The target is the UPF0223 protein UAS_00850 from Enterococcus.

Target sequence: MQEYQYPLDLDWSTSEMVVVMKMWEVLEAANEEGVQVADFLQAYQKFKEVVPAIGEERRLGREFEKSSGYSLYHTVKAVKEQGTGRFKMGGETKKGRKK

Starting nanobody, numbered sequentially along the chain: QVQLVESGGGLVQAGGSLRLSCAVSGRTSDIFAMGWFRQAPGKEREFVATIFVEYGVTLYADSVKGRFTISRDTAKNMVFLQMNSLKIEDTALYYCAVLADASDYPLTRYRLYDYWGQGTQVTVSS

Every structure here is computed, and every judgement of binding comes from those models rather than from measurement.

## Candidate 1

We begin with S103D+L107F+L112I. The predicted verdict: a greatly impaired binder. In CDR3, S103 makes backbone hydrogen bonds with target T14 and S15, and aspartate keeps only part of that network. L107 rests against target T14 and M17, while the bulkier phenylalanine reaches only M17. Position 112 just grazes the target either way.

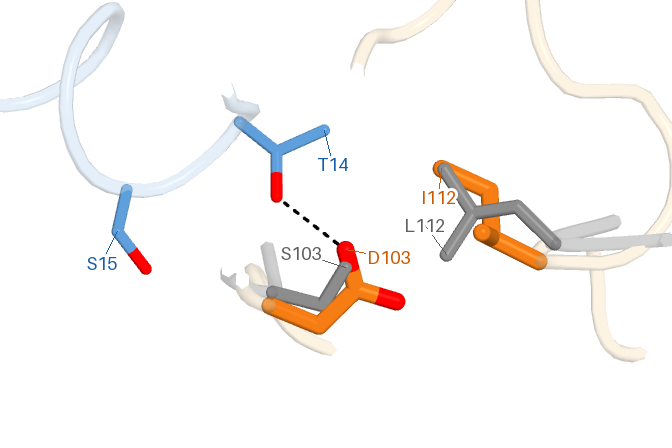
S103D and L112I beside target T14 and S15, with old side chains gray, new ones orange and target residues blue. The close-ups each come from a single predicted structure, whose polar contacts are dashed; the text counts only contacts that most of the models share.

## Candidate 2

With Y55N+V57T+L59K+A102G, the predicted interface is far worse than that of the current lead, still our starting design. No reliable pose emerges, so consider what is replaced. In CDR2, Y55, V57 and L59 together cover target Y6, L8, L10, M17 and M21. Making all three more polar plausibly spoils the match to this oily surface.

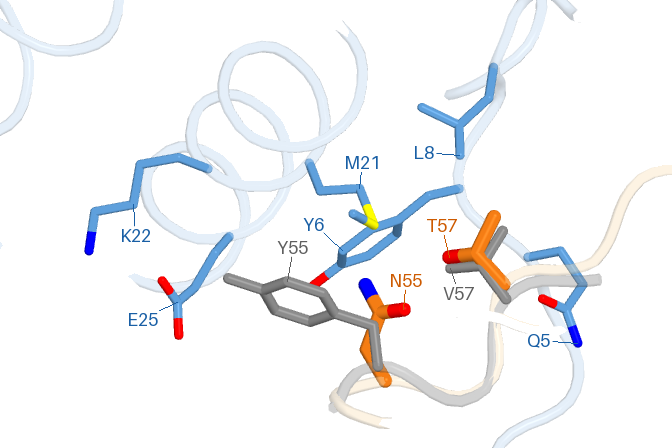
V57T and Y55N, laid onto the earlier design's pose, near target Y6, L8, M21 and E25.

## Candidate 3

We label T58S+S103T roughly neutral for predicted affinity, and the lead stays. Threonine at 103 keeps backbone bonding to target T14 and S15 and adds a side-chain bond to T14. Meanwhile, position 58 loses its backbone bond to target Q5, and binder Y55 its bond to target E25. Gains and losses may cancel.

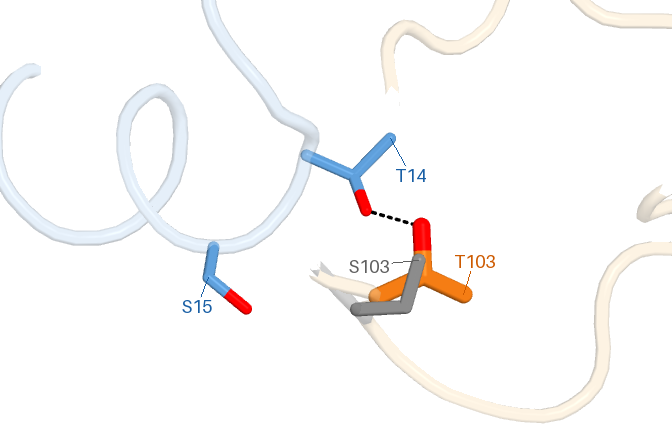
S103T beside target T14 and S15.

## Candidate 4

With F52E+L59V, modelled engagement of the target wanes sharply, and the binder cannot be placed with confidence. In the lead, F52 lies against target L8, M17 and M21, and L59 against L8, L10 and M17. A charge among such greasy neighbours should be costly, and valine has less reach than leucine.

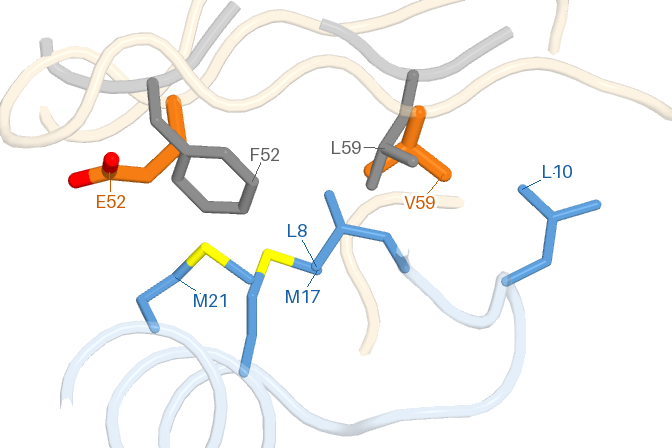
L59V and F52E with target L8, L10, M17 and M21.

## Candidate 5

Next comes Y55K+D104I+L107W, predicted to be a much poorer binder, with no trustworthy pose. Lysine might pair with target E25, but it gives up the ring that lies on target Y6 and M21. Tryptophan may also be too large for the spot binder L107 occupies by target T14 and M17.

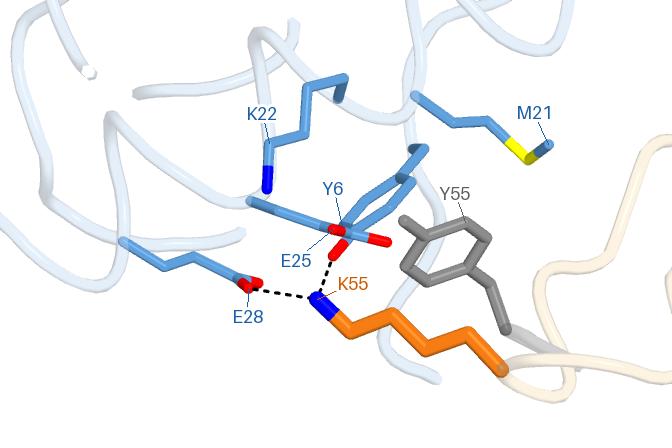
Y55K near target Y6, M21 and E25.

## Candidate 6

For T58I+D104G+L107A, the modelled interface is worse than the current lead's. Alanine at 107 loses target M17 and only brushes T14, probably because it is too short. Isoleucine at 58 trades the backbone bond to target Q5 for contact with E3, while position 104 remains peripheral.

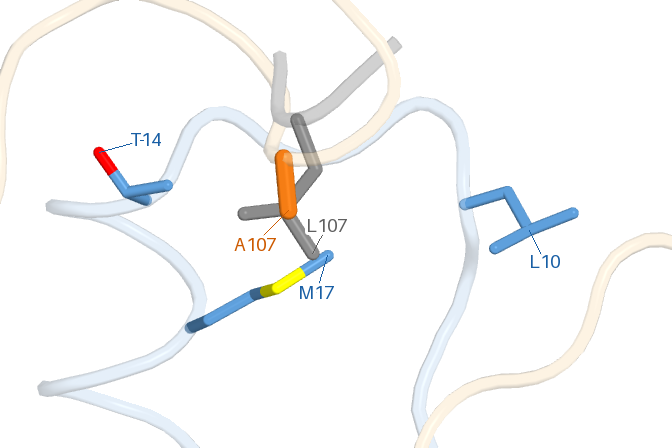
L107A with target L10, T14 and M17.

## Candidate 7

L99S+S103A+D104E is predicted to be strongly affinity-reducing. Glutamate at 104 gains hydrogen bonds to target S13 and S15, but alanine at 103 retains only a backbone bond to T14, and position 99 loses its faint contact there. Binder F32 and F47 also slip off target V18 and L10. New hydrogen bonds need not mean a better interface.

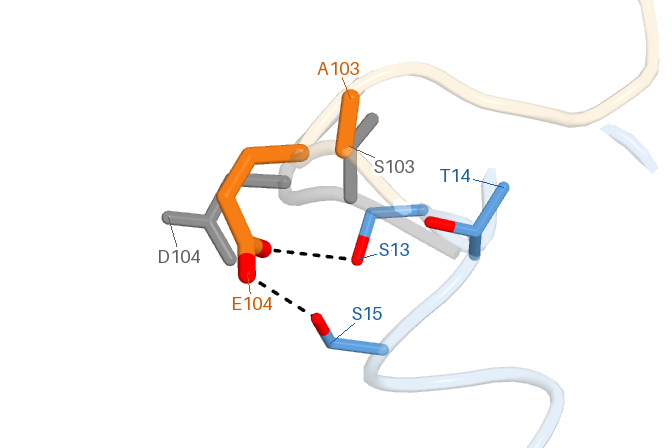
S103A and D104E beside target S13, T14 and S15.

## Candidate 8

With F32Y+F52Y+L99N+D104N, predicted engagement falls steeply, and no dependable pose remains. In the lead, F32 of CDR1 meets target T14 and V18, and F52 meets L8, M17 and M21. Tyrosine adds a hydroxyl that may find no partner on these mostly nonpolar surfaces, though we cannot separate the four changes.

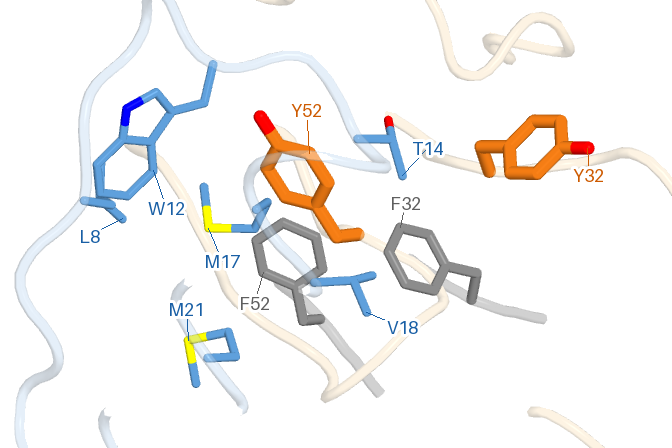
F52Y and F32Y near target L8, T14, M17, V18 and M21.

## Candidate 9

For F32I+Y55F+L59I+S103R, the computed verdict is an impaired binder. Phenylalanine at 55 gains target V18 but gives up Y6 and the hydrogen bond to E25. Isoleucine at 59 holds only target L8, isoleucine at 32 lets go of V18, and arginine at 103 forfeits the backbone bonds to T14 and S15.

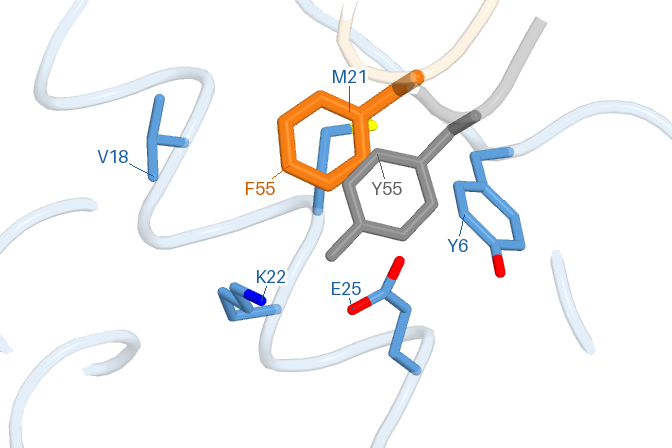
Y55F with target Y6, V18, M21 and E25.

## Candidate 10

Y55F+L59Y gives a predicted interface far below the current lead's. Without its hydroxyl, residue 55 again loses the bond to target E25, along with contact to Y6. Tyrosine at 59 bonds to the backbone of target L8 but leaves M17. Both positions thus cover less hydrophobic surface, which may explain the drop.

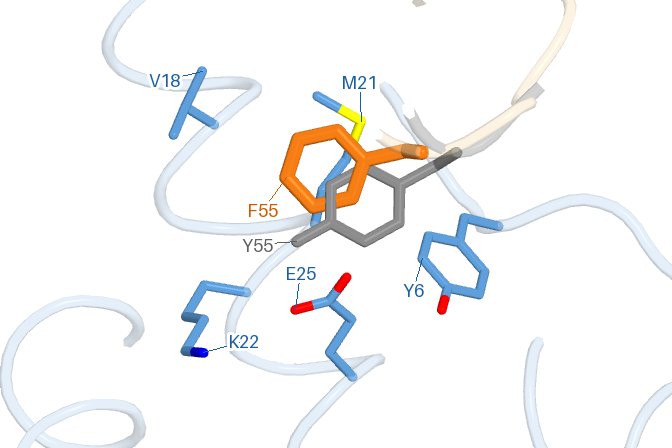
Y55F near target Y6, M21 and E25.

## Candidate 11

Y55W+V57T+S103T is predicted to enhance affinity, and becomes the current lead. Tryptophan keeps target Y6, M21 and the bond to E25, and extends to V18 and K22. It offers a broader ring that can still donate a hydrogen bond.

Threonine at 57 gives up target L8 but bonds to Q5 and the backbone of Y6, while threonine at 103 adds its bond to T14. Since S103T appeared in a neutral candidate, the CDR2 pair is a tempting explanation, but nothing isolates it.

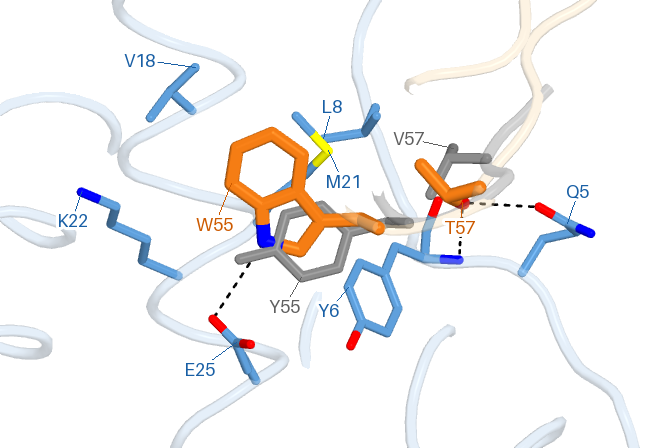
Y55W and V57T with target Q5, Y6, V18, M21, K22 and E25.

## Candidate 12

With F32L+Y105H, modelled engagement strengthens, and we carry both changes forward. Leucine at 32 keeps target V18 but releases T14, which binder L99 now contacts. Histidine preserves the backbone bond from 105 to target T14. Binder T57 gains target L8 and loses its bond to Q5. These small shifts do not clearly explain the gain.

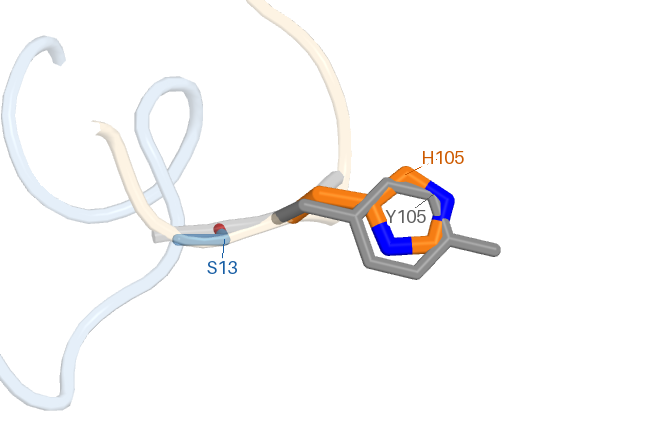
Y105H beside target S13.

## Candidate 13

Now take E54P+D104N+L107Y+T108A. The prediction is a severely impaired binder whose position is uncertain. Removing binder E54 should relieve repulsion from target E25, but proline may distort CDR2. Tyrosine also puts another aromatic at 107, where leucine currently fits against target L10 and M17.

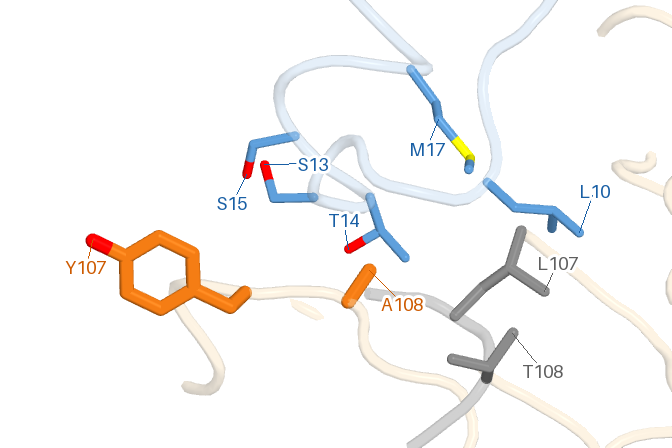
L107Y and T108A, laid onto the earlier design's pose, near target L10, T14 and M17.

## Candidate 14

For A102P+L107P+R109N+L112I, the computed interface is better than the current lead's, so this candidate takes over. Proline at 102 keeps target S15 and adds V18. Proline at 107 keeps M17 and exchanges L10 for T14. These compact rings may also stiffen CDR3 in a useful shape. Residue 109 makes no lasting contact and 112 hardly any, but the four changes share the credit.

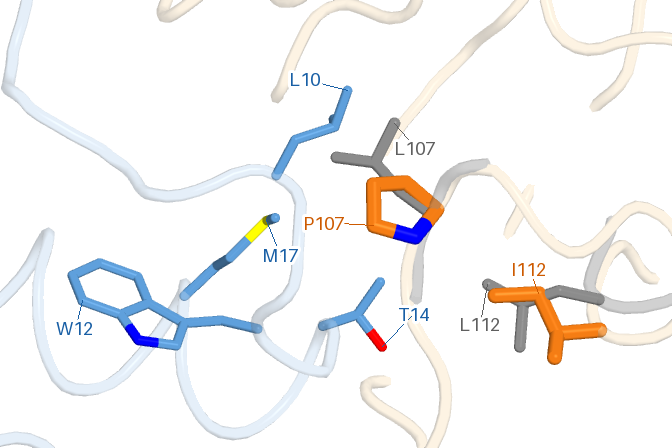
L107P and L112I with target L10, W12, T14 and M17.

## Candidate 15

I31T+A33L+H105Y is predicted to reduce affinity. Residue 31 stays clear of the target, and leucine at 33 only skims target T14. Tyrosine at 105 keeps the backbone-to-backbone bond with T14 but loses a second bond to it. That loss may matter, as may altered packing within CDR1.

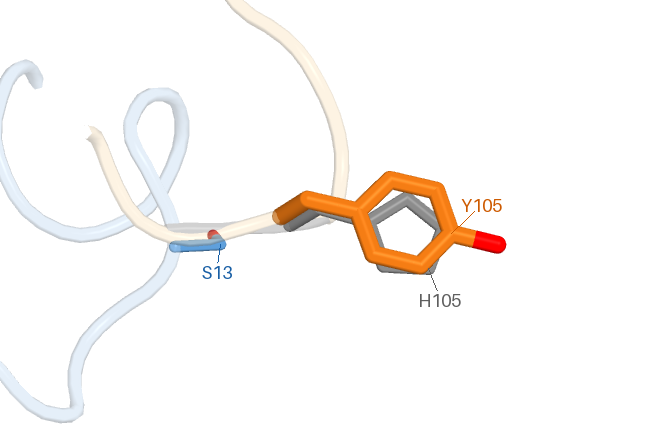
H105Y beside target S13.

## Candidate 16

With A100L+D101R+P102A+H105Y, predicted engagement persists about unchanged, and we keep the lead. Positions 100 and 101 form no steady contacts, and alanine at 102 gives up target V18. This time tyrosine at 105 keeps both bonds to target T14, suggesting that neither histidine here nor proline at 102 is indispensable.

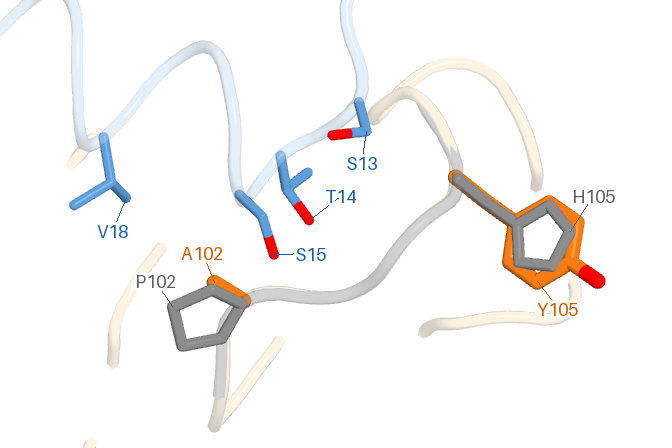
P102A and H105Y with target S13, T14, S15 and V18.

## Candidate 17

On L32M+F52L+T58E+T103V, the modelled verdict is a far weaker binder. Leucine at 52 loses target M21 and scarcely reaches L8 and M17, so being hydrophobic seems insufficient there. Valine at 103 keeps backbone bonding but lacks the hydroxyl that bonds to target T14. Position 58 loses its bond to target Q5, and methionine at 32 gains T14 without rescuing the design.

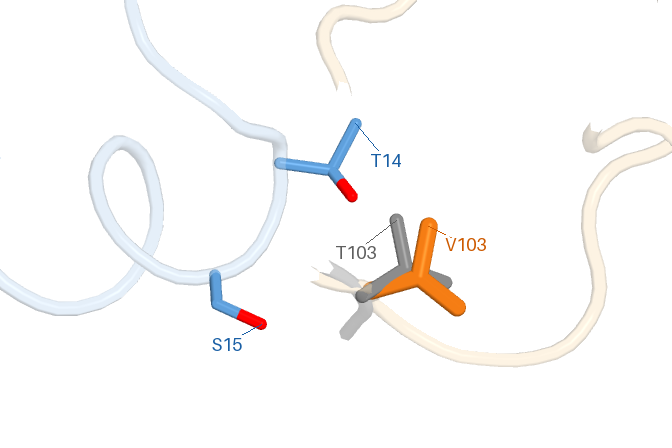
T103V beside target T14 and S15.

## Candidate 18

For P102Y+D104H+P106Q, the expected interface is much worse than the current lead's. Yet tyrosine at 102 adds target T14, and glutamine at 106 bonds to the backbone of target L10 and D11. Histidine at 104 stays marginal, and binder H105 loses a bond to target T14. The contacts hardly explain so large a fall; removing two prolines may loosen the loop.

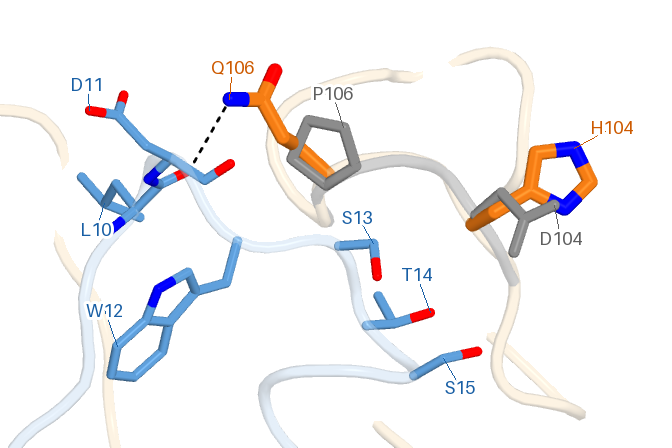
P106Q and D104H with target L10, D11, S13 and S15.

## Candidate 19

L32Y+G56N+T57I is predicted to lower affinity greatly. Tyrosine at 32 still meets target V18, isoleucine at 57 swaps L8 for Y6 while keeping M21, and position 56 loses its light touch on Q5. These modest differences leave the result unexplained, though CDR2 may need the backbone freedom of glycine.

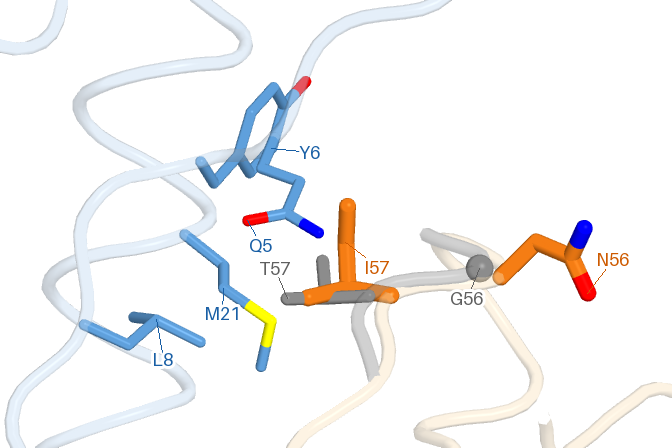
T57I and G56N with target Q5, Y6, L8 and M21.

## What this target wants

The best design is candidate 14, which carries F32L+Y55W+V57T+A102P+S103T+Y105H+L107P+R109N+L112I. It has a confidently modelled interface and is predicted to bind far better than the start.

Final sequence: QVQLVESGGGLVQAGGSLRLSCAVSGRTSDILAMGWFRQAPGKEREFVATIFVEWGTTLYADSVKGRFTISRDTAKNMVFLQMNSLKIEDTALYYCAVLADPTDHPPTNYRIYDYWGQGTQVTVSS

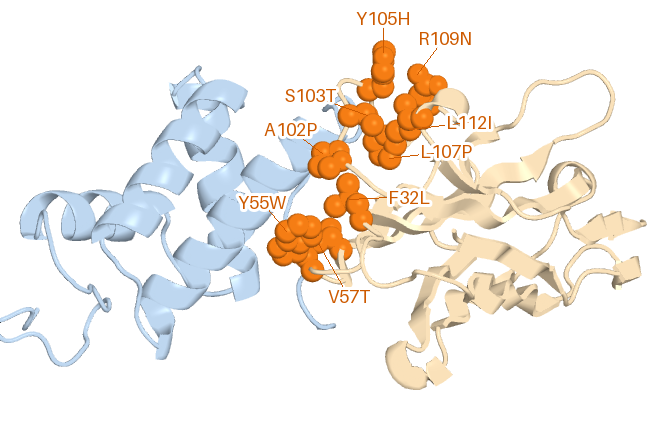
The final complex, with the target pale blue, the binder pale orange and side chains that differ from the start as orange spheres.

The predictions favor hydrophobic cover from CDR2 over target Y6, L8, L10, M17 and M21. That means phenylalanine at binder position 52, leucine at 59, and tryptophan at 55, whose ring also reaches target V18 and K22 and bonds to E25. Threonine suits 57 in this setting, and leucine at 32 covers target V18.

In CDR3, they favor backbone hydrogen bonds from 103 and 105 to the target's T14 and S15 segment, with a small hydroxyl-bearing side chain at 103. Compact nonpolar residues suit 102 and 107, with proline at both in the best design.

The models argue against charges at 52, 55, 59 or 103, aromatics at 107, tyrosine at 32, and replacing binder G56, D104 or P106. Because every candidate combines changes, these are trends rather than single-residue verdicts. Above all, the predictions discourage trading established packing or backbone bonds for new polar contacts at the rim.